# Antibody Fv designs against a gammaproteobacterial ABC transporter ATP-binding protein

Target sequence: HQQKGMISLSPPTICNSALKKLQQSLGITFIFVTHDQGEALSMSDRVAVFNNGRIEQVDSPRDLYMRPRTPFVAGFVGTSNVFDGLMAEKLCGMTGSFALRPEHIRLNTPGELQANGTIQAVQYQGAATRFELKLNGGEKLLVSQANMTGEELPATLTPGQQVMVSWSRDVMVPLVEER

Starting Fv, numbered sequentially along each chain: VH: EVQLVQSGAEVKKPGASVKVSCKASGYTFTYYKIYWVRQAPGQGLEWIGEINPNKGGTNFNEKFKSRATLTVDTSTSTAYLELSSLRSEDTAVYYCARSPIDPYWGQGTLVTVSS VL: DIQMTQSPSSLSASVGDRVTITCKASQNINDDLAWFQQKPGKAPKGLIRSATTLESGVPSRFSGSGSGTDFTLTISSLQPEDFATYYCQQYDDSHLTFGQGTKVEIK

The predicted pose of the binder on its target:
Amino acid sequence: HQQKGMISLSPPTICNSALKKLQQSLGITFIFVTHDQGEALSMSDRVAVFNNGRIEQVDSPRDLYMRPRTPFVAGFVGTSNVFDGLMAEKLCGMTGSFALRPEHIRLNTPGELQANGTIQAVQYQGAATRFELKLNGGEKLLVSQANMTGEELPATLTPGQQVMVSWSRDVMVPLVEER
Amino acid sequence: EVQLVQSGAEVKKPGASVKVSCKASGYTFTYYKIYWVRQAPGQGLEWIGEINPNKGGTNFNEKFKSRATLTVDTSTSTAYLELSSLRSEDTAVYYCARSPIDPYWGQGTLVTVSS
Amino acid sequence: DIQMTQSPSSLSASVGDRVTITCKASQNINDDLAWFQQKPGKAPKGLIRSATTLESGVPSRFSGSGSGTDFTLTISSLQPEDFATYYCQQYDDSHLTFGQGTKVEIK
């Protein structure tokens, strides 16, 4: 019942370098609608995210990913953790809603904010490995770690193992409640 | 660098009211609740209540709910506790504090209630 | 409200002693427990958050353990500056509560 989507101001083709060069030389703007976030974000100069007929945010691909304004945008564009209510208070000592991208969380490395939990699932995704955690307080948390050499994960990073996670307040993005 | 600076000591008569201020600096005021805690002479710590400076939402210890008012002024990053209908057992040091995670406390405000 | 019961209420110890203070919650609070140190005439100082995590600048001789309802603060080798009153505090819900305190005195 909800309509969701992205509007890109660039064409979503696999020949993106040639089309970008043409767009720049001719000074024209392409508008298309897509549900393919990867193509919209990689190919577009500006992206509009909308929900229920309203535009939630319009920004460059980088700003849309790095500075989502609402929980909807944070959850729709790429993958993000959203901290709100008691979760934000218990884990961060903060009020309000915040986005935290999985790649900004470190495993078994001390940091400004810390939590302990158990690995529930590990998903190899080529350039990165995704970890699904259950924190000791019961909260779910996603962590993404870049794969450097393709080497096997250490035994300490397998399902059932306890880990410590950490992140900085600087990478927590404040969100505005849309409703 | 984070600081919570409270107003000075007060002497009040029974039945009066007191208003204690807590000025915050060094952080984004609206991202953290302010907690109020008191400590009577020789006694432990007693939570009074909290206020969310973003929306002004409050929660109180039931013991104080009828007599305590918590407010904030976001333009000056200042929180206020007002306690009315004072009694001699309200004599205590009153503290403001930020979040139990990475906590910071004000220096305390002595309120003395005597006739 | 969640009641927090500390024991002992006071203890006497010598420099170098291992000191253990316990805190029991009236219901499961997961790991949402903090420990504070307070010296006479001073505001409380945070020691431990999330039951086991040391706050910045806290000496490693302090450690916390436990989850659920039973929690422990341990000072592995008591120093002169550690003679103080210690409080546990739960923050599992929106109504913060403190233990009654444990005074650590010089023997």

Every structure and outcome here comes from computer prediction rather than laboratory measurement.

## 1. VH Y35E and VL D31S

Once VH Y35E and VL D31S are adopted, the binder is predicted to hold the target far more loosely. VH Tyr35 only grazes target Glu89, and VL Asp31 only grazes target Asn136 and Gly137. The variant has no reliable modelled position on the target, so its contacts cannot be read. Repulsion between the new glutamate and Glu89 is plausible but unproven. The starting Fv remains the working design.

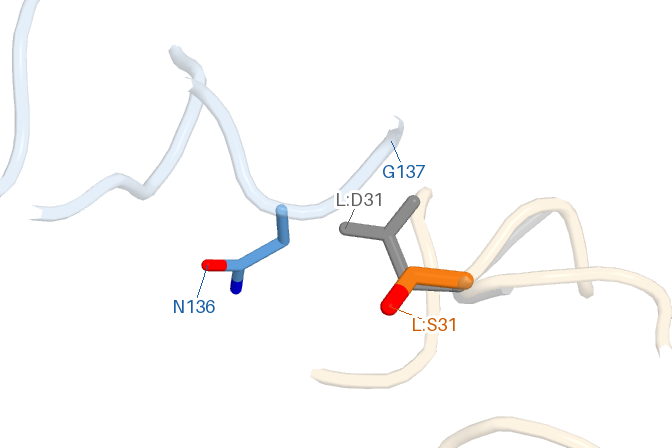
VL D31S beside target Asn136 and Gly137, with the old side chain gray, the new one orange and target residues blue. Dashes in these pictures mark polar contacts in a single prediction; the text counts only contacts that most of the models share.

## 2. VH Y31R, Y32R and Y35F

The VH Y31R, Y32R and Y35F variant shows essentially unchanged predicted binding. Like the tyrosine, Arg31 touches target Phe98 and Pro174 and pairs its backbone with target Thr95, though it loses target Met94. Arg32 trades a hydrogen bond to target Arg169 for one to the target Gly93 backbone, and sits near Arg169's like charge. Phe35 makes no lasting contact. Preserved backbone bonding may explain the tolerance. The mutations are not kept.

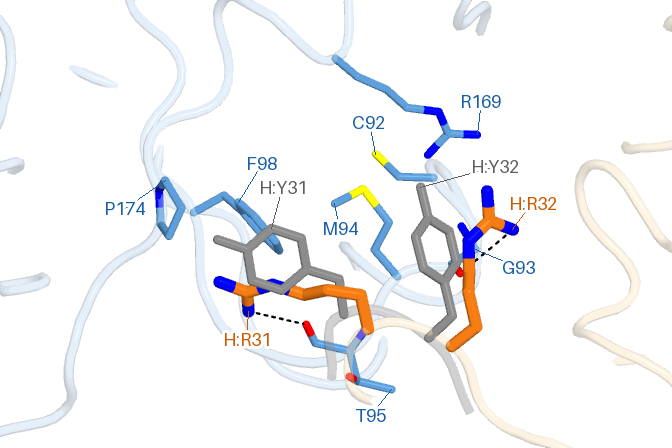
VH Y31R and Y32R with target Gly93, Met94, Thr95, Phe98, Arg169 and Pro174.

## 3. VH K33H, VL N30T and VL R49Q

When you put VH K33H, VL N30T and VL R49Q into the binder, predicted affinity falls sharply. His33 still lies against target Glu89 and Thr95 but lacks the lysine's salt bridge to Glu89. Thr30 keeps the contact with target Gly137, while Gln49 loses the arginine's hydrogen bond to the target Glu112 backbone. VH Ile101 and VL Tyr91 also come away from target Lys90. No single loss can be blamed, and the working design stands.

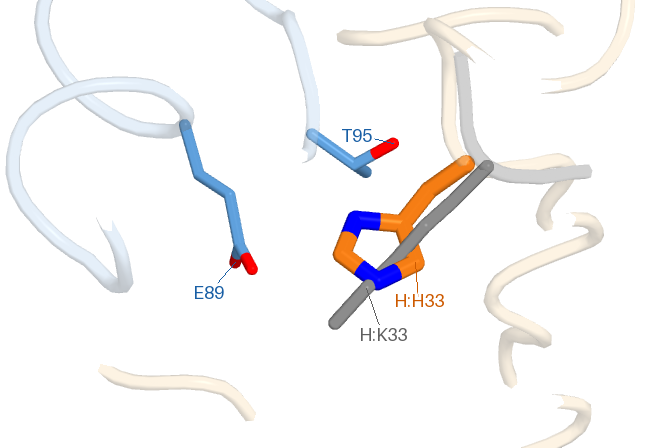
VH K33H with target Glu89 and Thr95.

## 4. VH S99R and VL D92L

With VH S99R and VL D92L, the prediction is that the binder binds worse. In CDR-H3, Arg99 gains a salt bridge to target Glu89 but gives up the serine's packing and hydrogen bond at target Gly93. In CDR-L3, Leu92 keeps a backbone hydrogen bond to target Lys90 but cannot pair with its charge. The new salt bridge apparently does not offset the other changes, and both mutations are dropped.

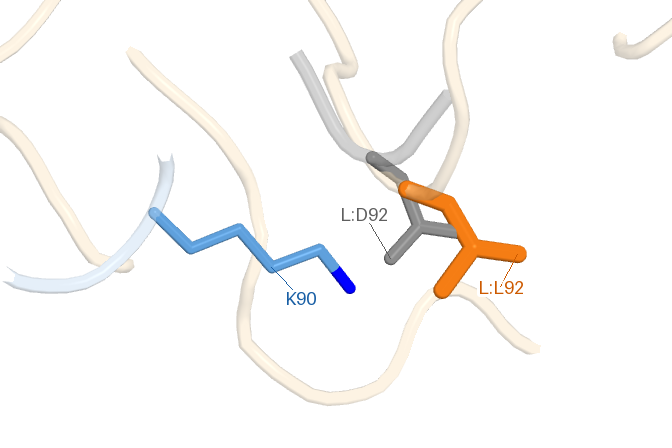
VL D92L with target Lys90.

## 5. VH K33Y and I101Y

Once VH K33Y and I101Y are in place, the binder is expected to bind more loosely. Tyr33 adds contact with target Met94 but loses the salt bridge to target Glu89. Tyr101 hydrogen-bonds to the target Leu91 backbone and still touches target Cys92, yet loses the isoleucine's packing on target Lys90 and Gly93. VH Ser99 also leaves Gly93, suggesting that the bulkier rings disturb the fit. Neither is carried forward.

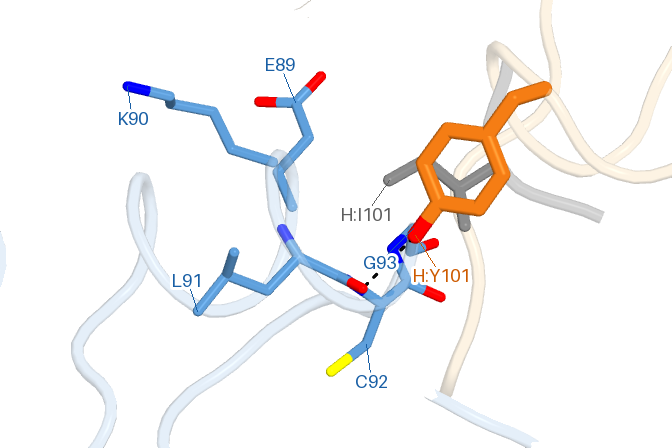
VH I101Y with target Glu89 through Gly93.

## 6. VL D32Y and T53I

The VL D32Y and T53I variant shows better predicted binding. In CDR-L1, Tyr32 gives up the aspartate's salt bridge to target Lys90 but still packs against it, reaches target Gly137 and hydrogen-bonds to target Glu139. A ring can lie along a lysine's hydrocarbon stem while its hydroxyl serves a nearby carboxylate. In CDR-L2, Ile53 rests on target Gln114, which the threonine only brushed, and VL Thr52 gains a hydrogen bond to target Asn116. Either mutation could be responsible, and the pair becomes the working design.

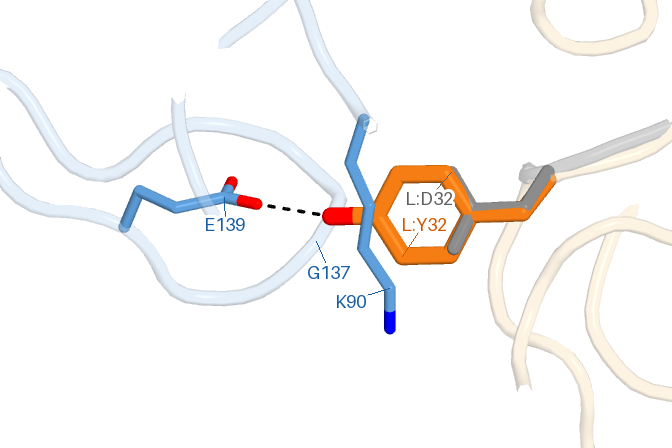
VL D32Y with target Lys90, Gly137 and Glu139.

## 7. VH Y31K and VL D92Y

When you add VH Y31K and VL D92Y, predicted affinity holds. Lys31 loses the ring's packing on target Met94, Phe98 and Pro174, and Tyr92 loses the salt bridge to target Lys90. Both keep their backbone hydrogen bonds, to target Thr95 and Lys90 respectively, and VL Asn30 and Tyr91 gain bonds that may compensate. That salt bridge seems dispensable here, which casts some suspicion on VH Arg99 in design 4. The working design is unchanged.

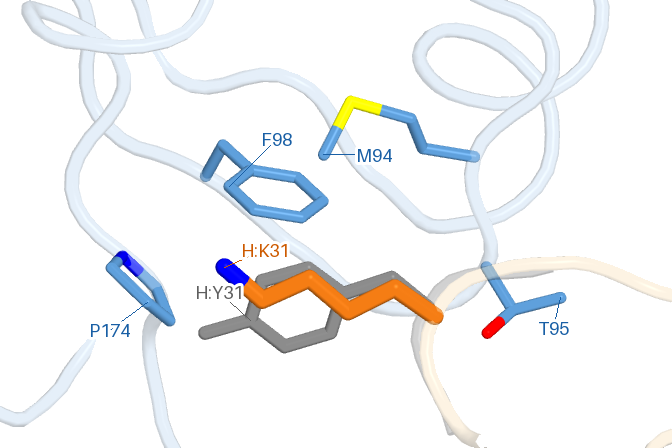
VH Y31K with target Met94, Thr95, Phe98 and Pro174.

## 8. VH I101L, VH D102A and VL Y32K

For VH I101L, VH D102A and VL Y32K together, the modelled result is weaker binding. Leu101 covers target Lys90 through Gly93 as the isoleucine did. Ala102, short and uncharged, loses the salt bridge to target Arg169. Lys32 forms one with target Glu139 but leaves target Gly137 and brings a positive charge beside target Lys90. These last two mutations are the likelier causes, and all three are discarded.

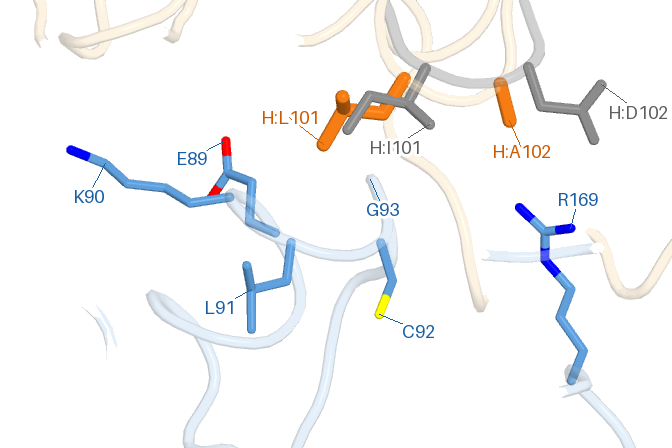
VH I101L and D102A with target Glu89 through Gly93 and Arg169.

## 9. VH N52Q, VH K55L and VL Y32L

Once VH N52Q, VH K55L and VL Y32L are adopted, the binder is predicted to bind far more loosely. Gln52 touches target Thr95 as the asparagine did, and neither residue at VH 55 engages the target. Leu32 still meets target Lys90, but it loses target Gly137 and has no hydroxyl for target Glu139. This is the clearest loss, hinting that hydrophobic bulk alone cannot replace the tyrosine, though it is not tested alone. The working design stays.

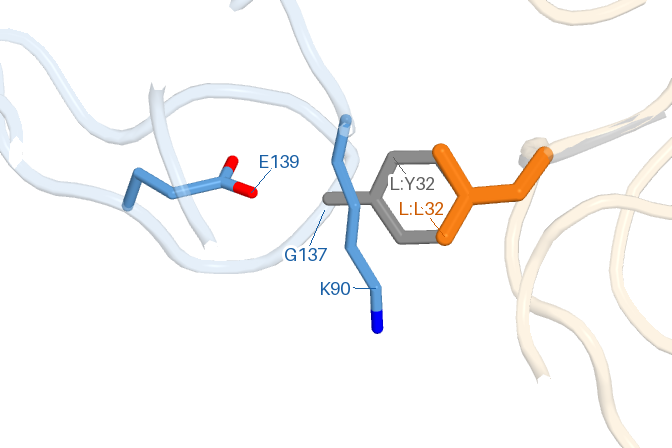
VL Y32L with target Lys90, Gly137 and Glu139.

## 10. VH I101V and VL T52S

The VH I101V and VL T52S variant shows about the same predicted binding. Val101, one carbon shorter, keeps target Cys92 and Gly93 but no longer reaches target Lys90 or Leu91. Ser52 loses the hydrogen bond to target Asn116, and VH Ser99 loses its bond to Gly93. None of these lost contacts appears essential. The pair is not retained.

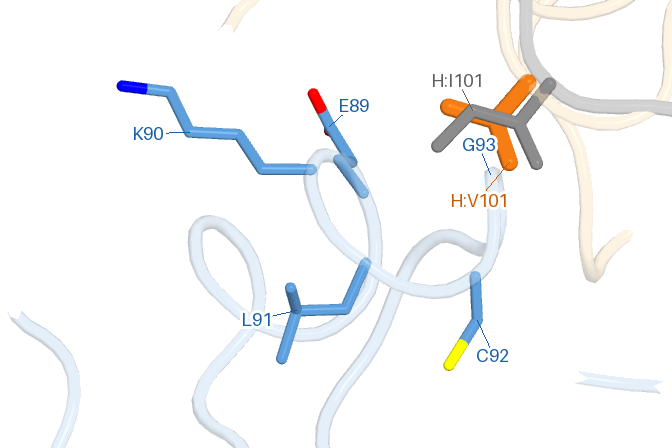
VH I101V with target Glu89 through Gly93.

## 11. VH T30V and N52S

When you introduce VH T30V and N52S, expected affinity stays level. Val30 hydrogen-bonds to target Thr95 just as the threonine did, since that bond uses the binder's backbone. In CDR-H2, the smaller Ser52 only skims Thr95, so the asparagine's packing there seems to add little. The working design carries on without them.

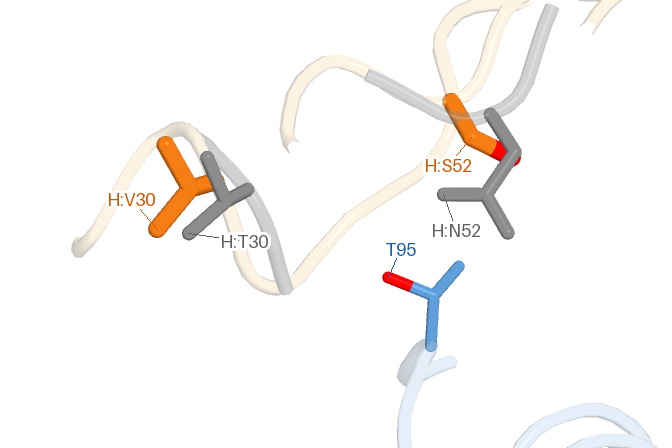
VH T30V and N52S with target Thr95.

## 12. VH Y32M and VL N30H

With VH Y32M and VL N30H, the prediction is that the binder binds about the same. Met32 keeps target Gly93, loses target Met94 and packs against target Arg169 instead of hydrogen-bonding to it. His30 meets target Gly137 as the asparagine did. Together with design 2, this suggests that VH 32 accepts various long side chains that reach Gly93. Neither mutation is kept.

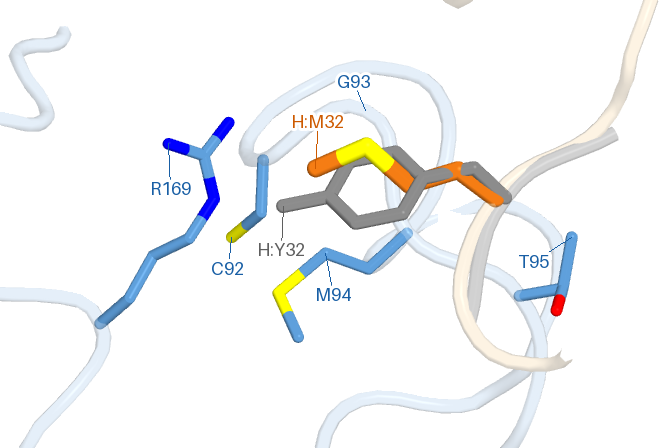
VH Y32M with target Cys92 through Thr95 and Arg169.

## 13. VH G57K, S99H and I101V

Once VH G57K, S99H and I101V are adopted, the binder is predicted to bind more tightly. His99 gives up the serine's hydrogen bond to target Gly93 but packs against both Gly93 and target Glu89, and VH Tyr35 now hydrogen-bonds to Glu89. Val101 again touches only target Cys92 and Gly93, and Lys57, like the glycine, makes no lasting contact. Since the valine brought no gain in design 10, the histidine is the likeliest contributor, perhaps helped by its smaller neighbor. All three enter the working design.

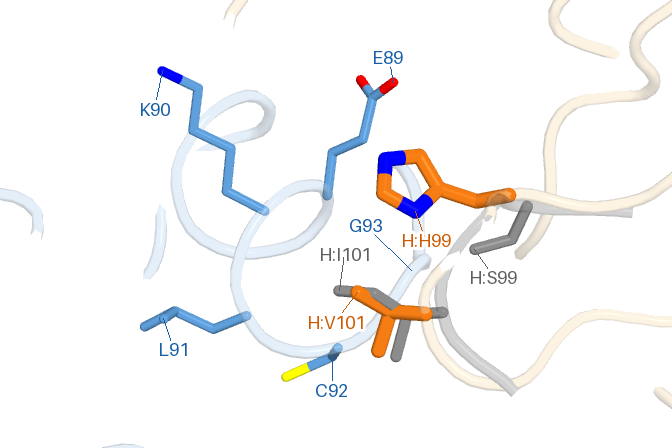
VH I101V and S99H with target Glu89 through Gly93.

## 14. VH Y31L, VH N52I and VL Y91E

The VH Y31L, VH N52I and VL Y91E variant shows much poorer predicted binding. Leu31 keeps backbone bonding to target Thr95 but loses target Met94 and Pro174, much as the tolerated lysine did. Ile52 touches Thr95 without the hydrogen bond that Asn52 now makes. Glu91, like the tyrosine, only brushes target Lys90, and VH Tyr35 loses its bond to target Glu89. These contacts do not clearly explain so large a drop. The mutations are dropped.

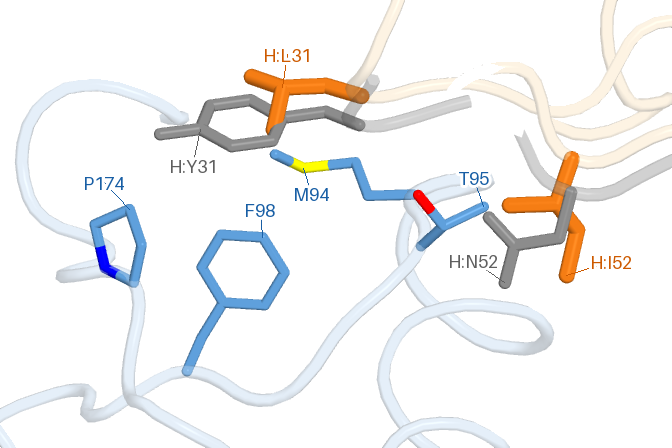
VH Y31L and N52I with target Met94, Thr95, Phe98 and Pro174.

## 15. VH K33H, VL R49W and VL T52S

When you put in VH K33H, VL R49W and VL T52S, predicted affinity holds. His33 again keeps its packing but loses the salt bridge to target Glu89. The broad ring of framework Trp49 settles on target Leu113 and Gln114, which the arginine only grazes, while Ser52 stays marginal at target Asn116. Either the new packing compensates or the salt bridge matters little in this setting, so K33H need not explain design 3. The working design stands.

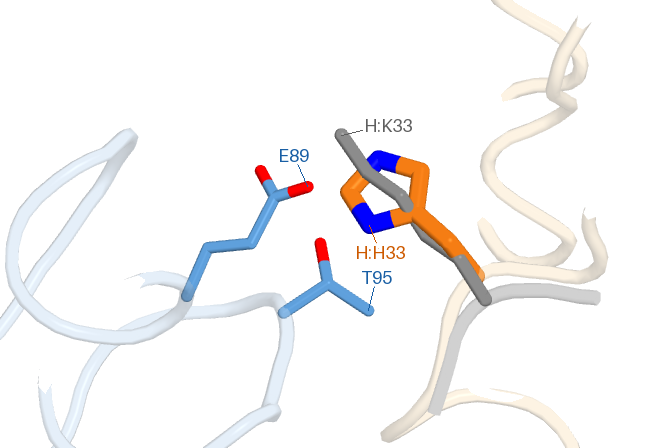
VH K33H with target Glu89 and Thr95.

## What the predictions favor

The best overall is design 13, carrying VH G57K, S99H and I101V with VL D32Y and T53I. It is predicted to bind far better than the starting Fv, with moderate confidence in the modelled interface.

Final sequence: VH: EVQLVQSGAEVKKPGASVKVSCKASGYTFTYYKIYWVRQAPGQGLEWIGEINPNKGKTNFNEKFKSRATLTVDTSTSTAYLELSSLRSEDTAVYYCARHPVDPYWGQGTLVTVSS VL: DIQMTQSPSSLSASVGDRVTITCKASQNINDYLAWFQQKPGKAPKGLIRSATILESGVPSRFSGSGSGTDFTLTISSLQPEDFATYYCQQYDDSHLTFGQGTKVEIK

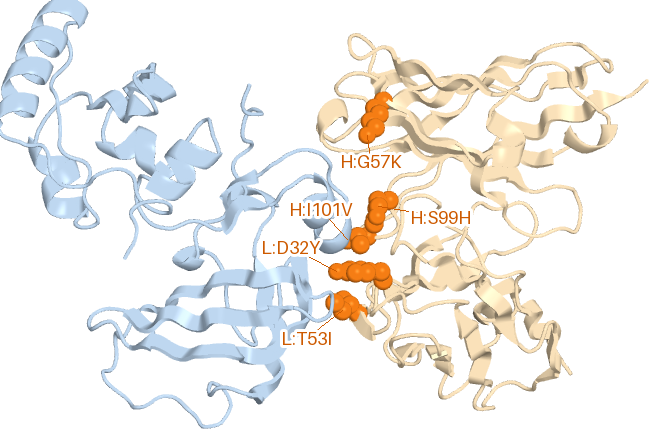
The whole final complex, with the target pale blue, the binder pale orange and side chains that differ from the start as orange spheres.

The predictions favor a binder centered on target Glu89 through Thr95, although no mutation is tested alone. Around Glu89, they favor VH His99 for packing and VH Tyr35 as a hydrogen-bond donor, with VH Lys33 supplying a sometimes replaceable salt bridge. Target Cys92 and Gly93 suit a compact aliphatic residue at VH 101. VL Tyr32 spans target Lys90, Gly137 and Glu139, VL Ile53 covers target Gln114, and an acid at VH 102 pairs with target Arg169.

VH 30 and 31 and VL 92 offer backbone hydrogen bonds and allow some side-chain freedom, as do the contacts at VH 32. The substitutions to be wary of appear only in designs with weaker predicted binding: glutamate at VH 35 or VL 91, arginine at VH 99, tyrosine at VH 33 or 101, alanine at VH 102, glutamine or isoleucine at VH 52, and lysine or leucine at VL 32.